# Fitting a nanobody to a nuclease-like protein from Helicobacter pullorum

A surface that mixes nonpolar and charged side chains poses a double problem: a binder must shield the former from water without leaving the latter buried and unpaired. The site on this Helicobacter pullorum nuclease-like protein placed leucine, isoleucine and proline among glutamate, lysine and arginine.

Target sequence: MQRRIAVLHKEAIKRLEISSIIAIFAFIGYFFGDRITFLDKKMTAEVIKVYDGDTMTLQNGEDKLRVRFFGIDAPELKQEYGKESREHLLKMCPLGSKAELSIKETDKYNRLVAIINCNGYNLNKEQVAKGYAWAYTDYSFAYYTNQFNAKMKKLGLWEQDNPIEPKEWRRLQKK

Starting nanobody: EVQLVESGGGVVQPGGSLRLSCVASRISSDYYARAWYRQTPGNQRDWLATIMDGDYTSYADSVKGRFTVSRDNAKNTVYLQMNSLRPEDTALYYCRDFDDDYWGQGTLVTVSS

The predicted pose of the binder on its target:
């Protein structure tokens, strides 16, 4: 009986330690994912398509890479500010530009979720900081301060009194 | 068989104008983009202008205000209108299709007095 109790305590301590480690990594990833890029897989590729303000296709040799911007959610192309969001990307990173990807993961749609640097810009950060995308706080807190500042200055989409988040806009289109 | 053909190059005096054409044998998807580049001997191709779906256009600073890209979808053709030409505009001009990553063979533009 005492041996079984000691084993149960040891197992409980292990689960607590593992849970604490997981929580620390989740905290770091959620709050600092935009700044901790040295562990990311890095690659350079050419921008060949810009679909909207947070989605591109890049090309590395013969490989076409579908890319989703880490930590942001831009208006859909047909949504208010959708064209402006896309054009803000194209101004910073015209088609044919070489961009560096810092790859965070591959999502369930087989897209590279990444931070994109192009022509001296961090495109993810600039989209939020200038009011052309939301910080995607359901996924990451990385750009929350950039969004707060853009709202306070009424930049871009924040010129609107009650801009509709892309998630909500997509829900309304399905009705 | 290849699919982009440039034309309209030639010899022109400084200050003159030319219109280049890029005819495509097929239309790209809803996200098609065409671009113009130029190349001088010993150098890489320089981007000049792009036209995309929804008639979005963009230009390199070196040609802004002098060159205009446009399209005629009925003819599968993209144009580059070049005005106020200078001797440094002398180059082989290429059309690029981003969807299939095709290049044309080029058309030569010579600007000389």
């Amino acid at each position: 009986m005492q041996r079984r109790i000691a084993v149960l305590h040891k197992e409980a301590i292990k689960r607590l330690e593992i849970s604490s480690i997981i929580a620390i990594f989740a905290f770091i990833g959620y709050f600092f994912g935009d700044r901790i890029t040295f562990l990311d897989k890095k690659m350079t590729a050419e921008v060949i398509k810009v679909y909207d303000g947070d989605t591109m296709t890049l090309q590395n040799g013969e490989d076409k890479l579908r890319v989703r911007f880490f930590g942001i959610d831009a208006p859909e192309l047909k949504q208010e500010y959708g064209k402006e969001s896309r054009e803000h990307l194209l101004k910073m990173c015209p088609l044919g530009s070489k961009a560096e990807l810092s790859i965070k993961e591959t999502d369930k749609y087989n897209r590279l979720v990444a931070i994109i640097n192009c022509n001296g810009y961090n495109l993810n950060k600039e989209q939020v900081a200038k009011g052309y995308a939301w910080a995607y706080t359901d996924y990451s807190f990385a750009y929350y301060t950039n969004q707060f500042n853009a709202k306070m200055k009424k930049l871009g989409l924040w010129e609107q009194d009650n801009p509709i988040e892309p998630k909500e806009w997509r829900r309304l289109q399905k009705k | 068989e290849v699919q982009l053909v440039e034309s309209g190059g030639g010899v022109v005096q400084p200050g003159g104008s030319l219109r280049l054409s890029c005819v495509a044998s097929r239309i790209s998807s809803d996200y098609y983009a065409r671009a113009w580049y130029r190349q001088t001997p010993g150098n890489q191709r320089d981007w000049l202008a792009t036209i995309m779906d929804g008639d979005y256009t963009s230009y390199a600073d070196s040609v802004k205000g002098r060159f205009t890209v446009s399209r005629d979808n009925a003819k599968n053709t993209v144009y580059l209108q070049m005005n106020s030409l200078r001797p440094e505009d002398t180059a082989l001009y290429y059309c690029r299709d981003f969807d299939d990553d095709y290049w044309g063979q080029g058309t030569l533009v010579t600007v000389s007095s």

None of these binders was made or assayed; all structures and binding effects were predicted. Numbering runs sequentially along each chain, without an antibody scheme.

Initially, the binder's CDR2 loop met the target helix carrying R86, E87 and L90, while CDR3 reached E46, I48 and K49. Both loops touched target L95. Each design was made from the template, meaning the best design up to that point.

## S29Y + M52D

Binder S29, in CDR1, had no consistent target contact, whereas M52, in CDR2, rested against target L90 and L95. The design was predicted to bind worse and could not be placed reliably. A carboxylate beside the leucines was a plausible cause, although S29Y may have contributed.

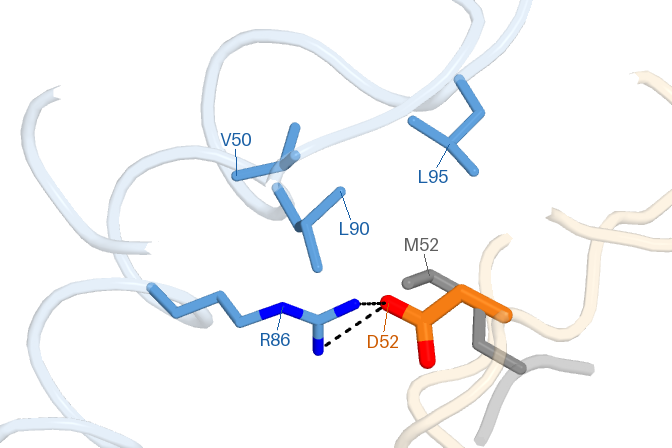
M52D near target R86, L90 and L95, with the old side chain gray, the new one orange and target residues blue. Here and below, any dashes link polar atoms that lie close in one sampled model; only those that persist from model to model count as bonds in the text.

## M52Q + F98Y

Binder M52 covered target L90 and L95, and F98, in CDR3, covered I48, L95 and G96. The modelled interaction was essentially unchanged, so the template stayed. Q52 touched target L90 and hydrogen-bonded to the L95 backbone, Y98 retained I48 and L95, and binder R96 gained a hydrogen bond to target Q59. New polar contacts may have offset lost packing.

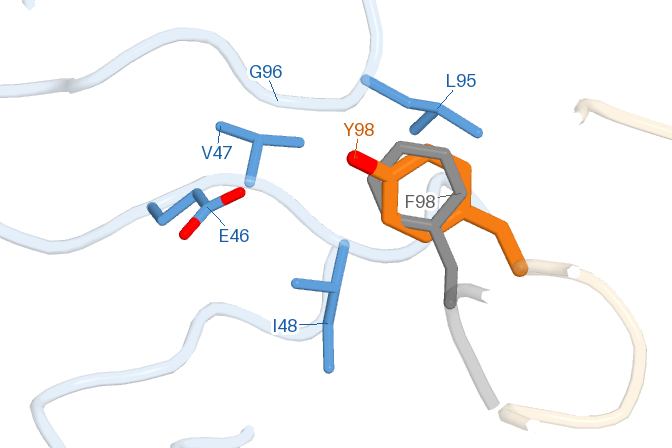
F98Y with target E46, I48, L95 and G96.

## S29N + R96K

Binder S29 had no steady partner, while R96, in CDR3, formed a salt bridge with target E46. These replacements were expected to hurt, and no dependable binding geometry emerged. Lysine preserved the charge, so arginine's reach or hydrogen bonding may have mattered, unless S29N was responsible.

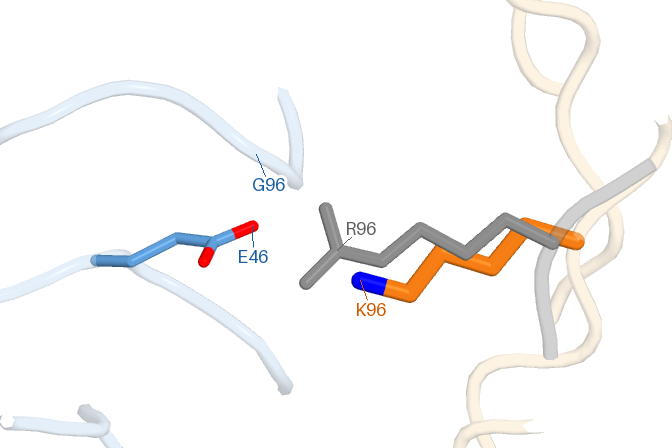
R96K beside target E46 and G96.

## A33D + D101T

Binder A33, in CDR1, grazed target L95, and D101, in CDR3, grazed target Q59. The design came out far behind in the prediction, with its placement uncertain. Such faint original contacts explained little, though a charge near L95 could have been costly to desolvate.

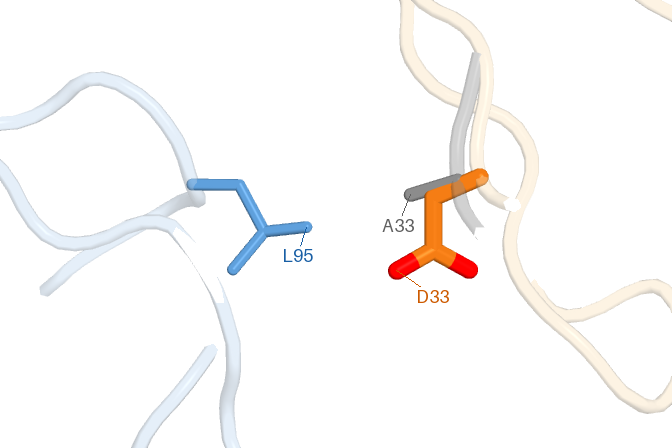
A33D near target L95, overlaid on the template's pose.

## S29T + D53S

Binder S29 lacked a lasting contact, and D53, in CDR2, made a salt bridge with target R86. This design was expected to be a much weaker binder. Its contacts could not be assigned, but removing the charge that faced R86 seemed the likelier cause.

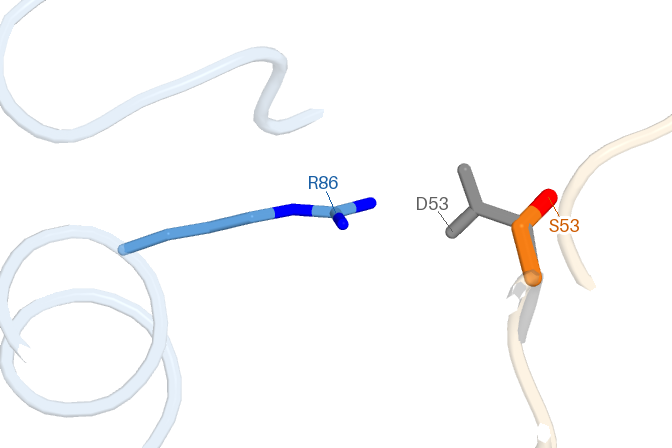
D53S and target R86, overlaid on the template's pose.

## F98L + D101E

The binder's F98 ring lay against target I48, L95 and G96, while D101 brushed target Q59. The modelled interaction became much weaker, without a well-defined arrangement. Leucine remained nonpolar but perhaps could not cover the surface as a flat ring did; the longer acid's effect was not separated.

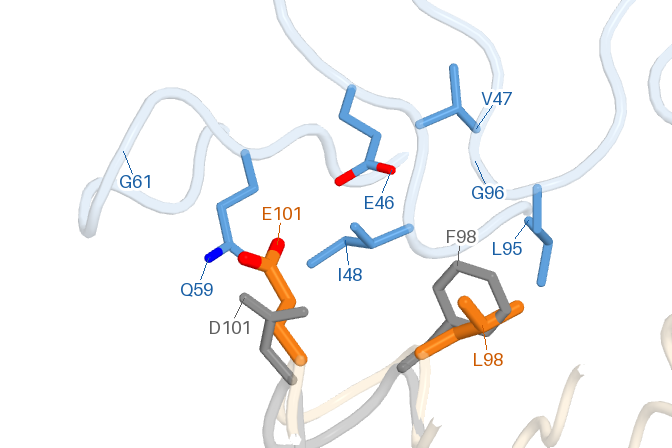
F98L + D101E with target I48, Q59, L95 and G96, in the template's pose.

## A33P + R96F

Binder A33 lightly touched target L95, and R96 paired with target E46. Predicted binding was far worse, and the complex was poorly defined. Proline may have distorted the CDR1 backbone, while phenylalanine could offer E46 neither a charge nor a hydrogen bond.

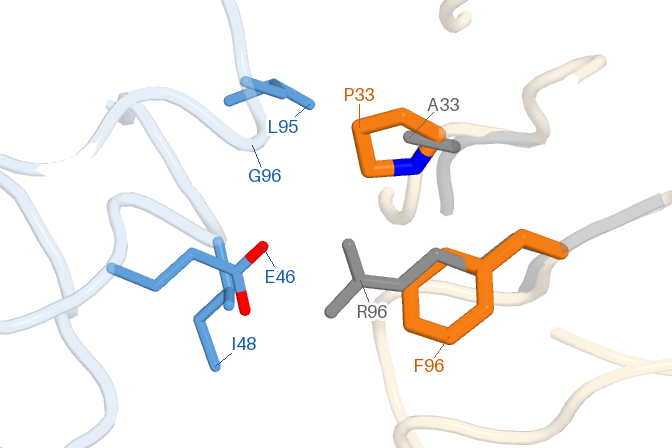
A33P + R96F near target E46, I48 and L95, in the template's pose.

## Y31I + F98S

Binder Y31, in CDR1, made no persistent contact, whereas F98 sat on target I48, L95 and G96. The pair was expected to hurt greatly. No trustworthy placement resulted, but a small, polar serine would probably have left that nonpolar patch uncovered.

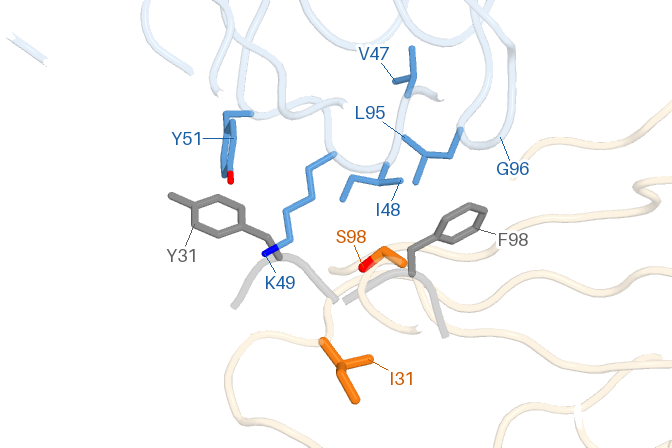
Y31I + F98S with target I48, Y51, L95 and G96, in the template's pose.

## M52Q + Y56M

In the binder's CDR2, M52 contacted target L90 and L95, and Y56 leaned on target E87 and L90. The design came out ahead in the prediction and became the template. Q52 kept contact with target L90, M56 met L90 and K91, and binder R96 gained a hydrogen bond to target Q59. Flexible methionine may have fitted the leucine and the lysine's hydrocarbon stem better than tyrosine, although neither replacement was examined alone.

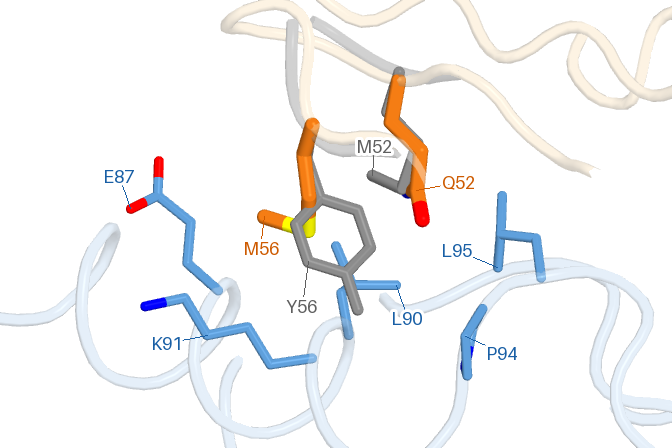
M52Q + Y56M with target E87, L90, K91 and L95, the earlier binder overlaid on the new pose.

## F98L + D99S

In this template, binder F98 still covered target I48, L95 and G96, but D99 no longer held its initial salt bridge with target K49. The design was predicted to bind far worse. L98 retained only target L95, and S99 skimmed K49. Lost coverage of I48 and G96 was the probable cause.

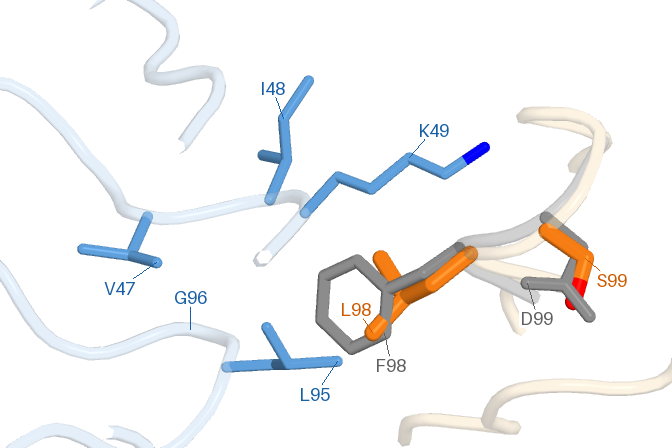
F98L + D99S beside target I48, K49, L95 and G96.

## T50N + D53N

Binder T50, in CDR2, hydrogen-bonded to the target L95 backbone, and D53 paired with target R86. The modelled interaction weakened sharply, leaving the new contacts unknown. Asparagine could have misaligned the hydrogen bond at position 50, and at 53 it offered aspartate's shape without its charge.

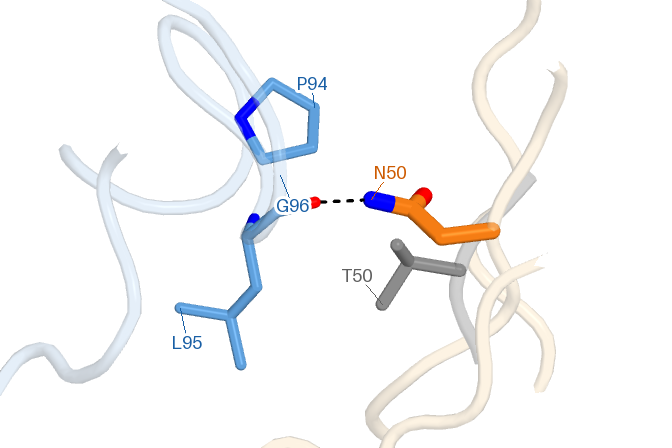
T50N next to target P94, L95 and G96.

## D53S + D101E

Both binder aspartates formed salt bridges in this template, D53 with target R86 and D101 with target K64. The design fell far behind in the prediction and had no reliable orientation. Glutamate preserved the charge at 101, which cast suspicion on D53S, but each replacement had already appeared in a poorly ranked pair.

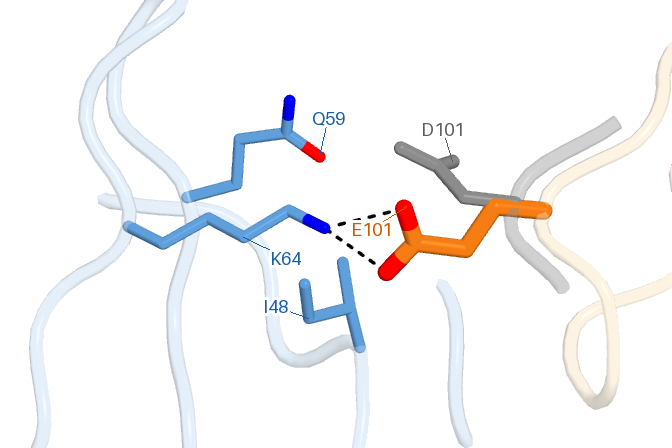
D101E with target I48, Q59 and K64.

## M56N + F98V

Binder M56 lay along target L90 and K91, and F98 against target I48, L95 and G96. A much weaker binder was expected. Although the geometry remained unresolved, both side chains were shorter, and they plausibly withdrew nonpolar surface from separate parts of the site.

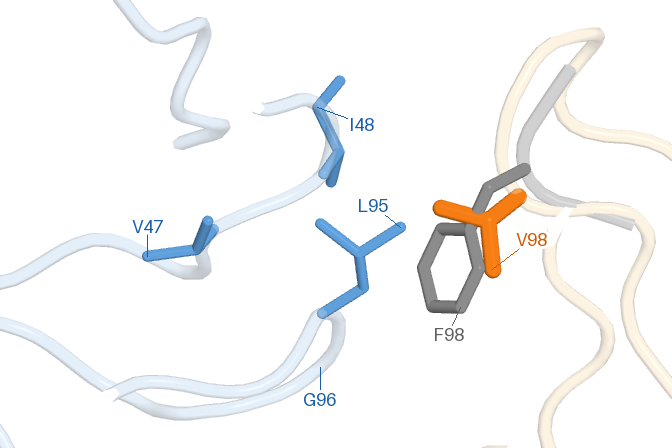
F98V with target I48, L95 and G96, in the template's pose.

## T50Y + F98Q

Binder T50 bonded to the backbone of target L95, a residue that F98 also touched along with I48 and G96. These replacements were expected to hurt severely, and no credible complex was obtained. Tyrosine may have crowded the target loop, while glutamine may have been too polar to replace the ring.

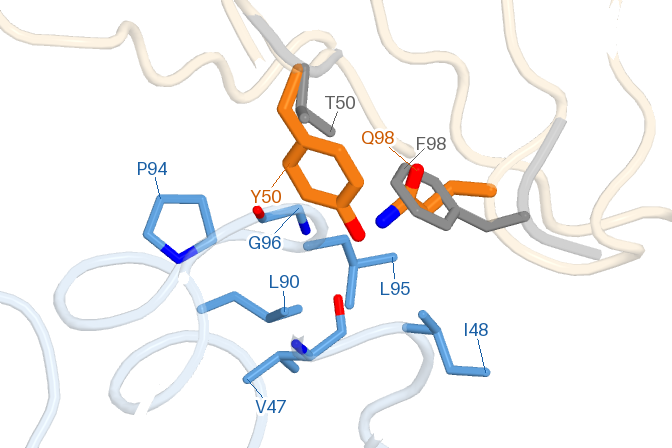
T50Y + F98Q around target I48, P94, L95 and G96, in the template's pose.

## S58V + F98R

Binder S58, in CDR2, contacted target P94, and F98 spanned target I48, L95 and G96. The prediction put this design far behind, with no secure placement. Arginine probably brought an unwelcome charge to the nonpolar patch, and branched valine may have crowded P94.

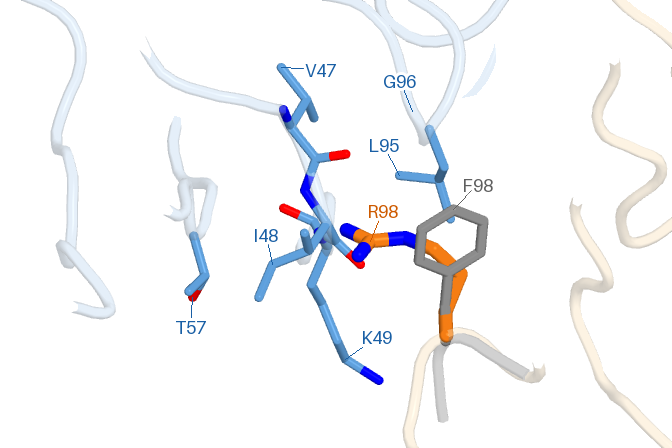
F98R near target I48, K49 and L95, in the template's pose.

## A33N + F98Y

Binder A33 only just reached target L95, while F98 covered I48, L95 and G96. The design was predicted to bind better, and both replacements entered the template. N33 settled against target L95, and Y98 kept I48 and L95 while hydrogen-bonding to the G96 backbone. These gains apparently outweighed the loss of the salt bridge between binder R96 and target E46. F98Y had earlier been part of a neutral pair, so it could not take sole credit.

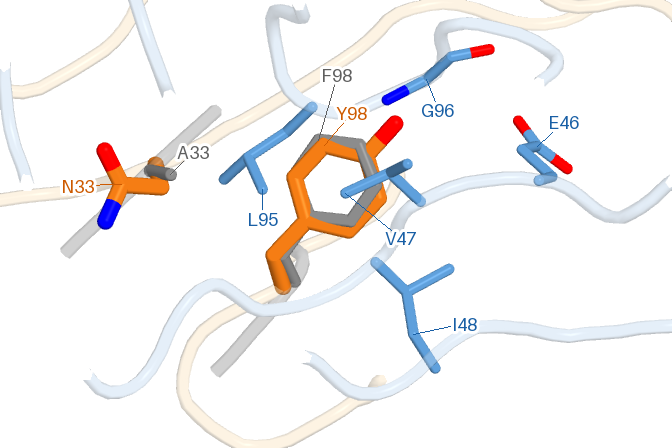
A33N + F98Y with target E46, I48, L95 and G96.

## D53E + S58G

Binder D53 now made only marginal contact with target R86, and S58 rested on target P94. The modelled interaction grew stronger, and both replacements were kept. E53 restored the salt bridge to R86, while G58 scarcely met P94. The binder's framework residue W47 gained a hydrogen bond to the target L95 backbone and contact with S97, and binder Q52 regained target L90. Glutamate's extra reach and the room freed by glycine may together have allowed a closer fit.

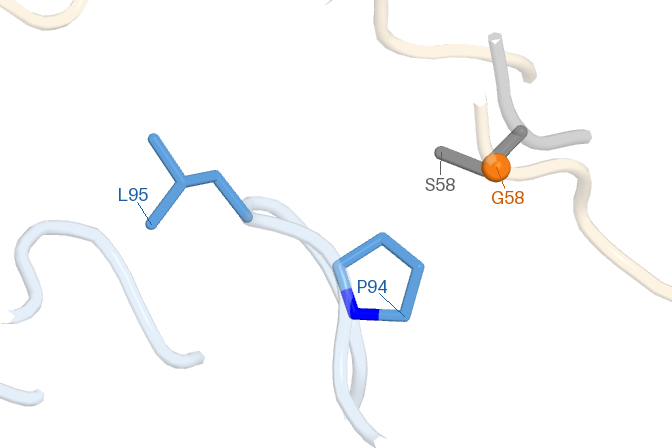
S58G beside target P94 and L95.

## The resulting design and what the site favored

The best design overall carried A33N + M52Q + D53E + Y56M + S58G + F98Y. It was expected to be a far stronger binder than the starting nanobody, and its interface was modelled with confidence.

Final sequence: EVQLVESGGGVVQPGGSLRLSCVASRISSDYYNRAWYRQTPGNQRDWLATIQEGDMTGYADSVKGRFTVSRDNAKNTVYLQMNSLRPEDTALYYCRDYDDDYWGQGTLVTVSS

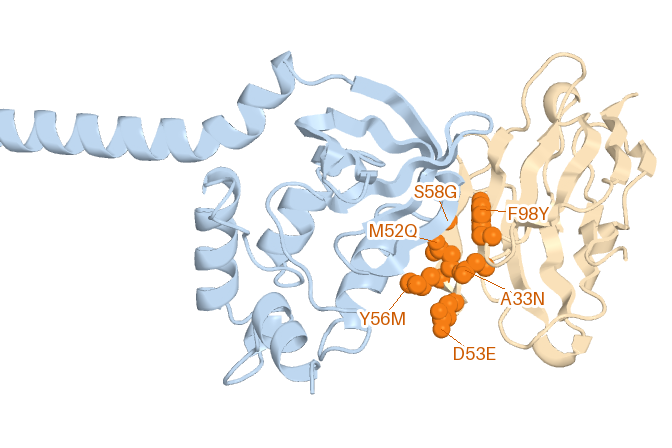
The whole final complex, with the target pale blue, the binder pale orange and side chains that differ from the start as orange spheres.

The predictions favored a binder that surrounded target L95, engaging its backbone as well as its side chain. Binder N33, T50 and Y98 packed against this residue, while W47, T50 and Q52 hydrogen-bonded to its backbone. Binder position 98 appeared to need an aromatic ring spanning target I48 and L95: every design with leucine, valine, serine, glutamine or arginine there fell far behind, though always alongside another replacement.

Along the target helix, the predictions favored methionine at binder position 56, against E87, L90 and K91, and an acid at 53 able to reach R86. Elsewhere, binder Y37 and R96 hydrogen-bonded to target E46 and Q59, respectively, and binder D101 formed a salt bridge with target K64. The initial salt bridges to target E46 and K49 were dispensable in the model.

Because all replacements came in pairs, the individual preferences remained inferences. Within that limit, the predictions favored keeping binder T50, R96 and D101, with a small residue at 58 and a compact, uncharged one at 33. They argued against aspartate or proline at 33, aspartate at 52, a neutral residue at 53 and, most consistently, the loss of the ring at 98.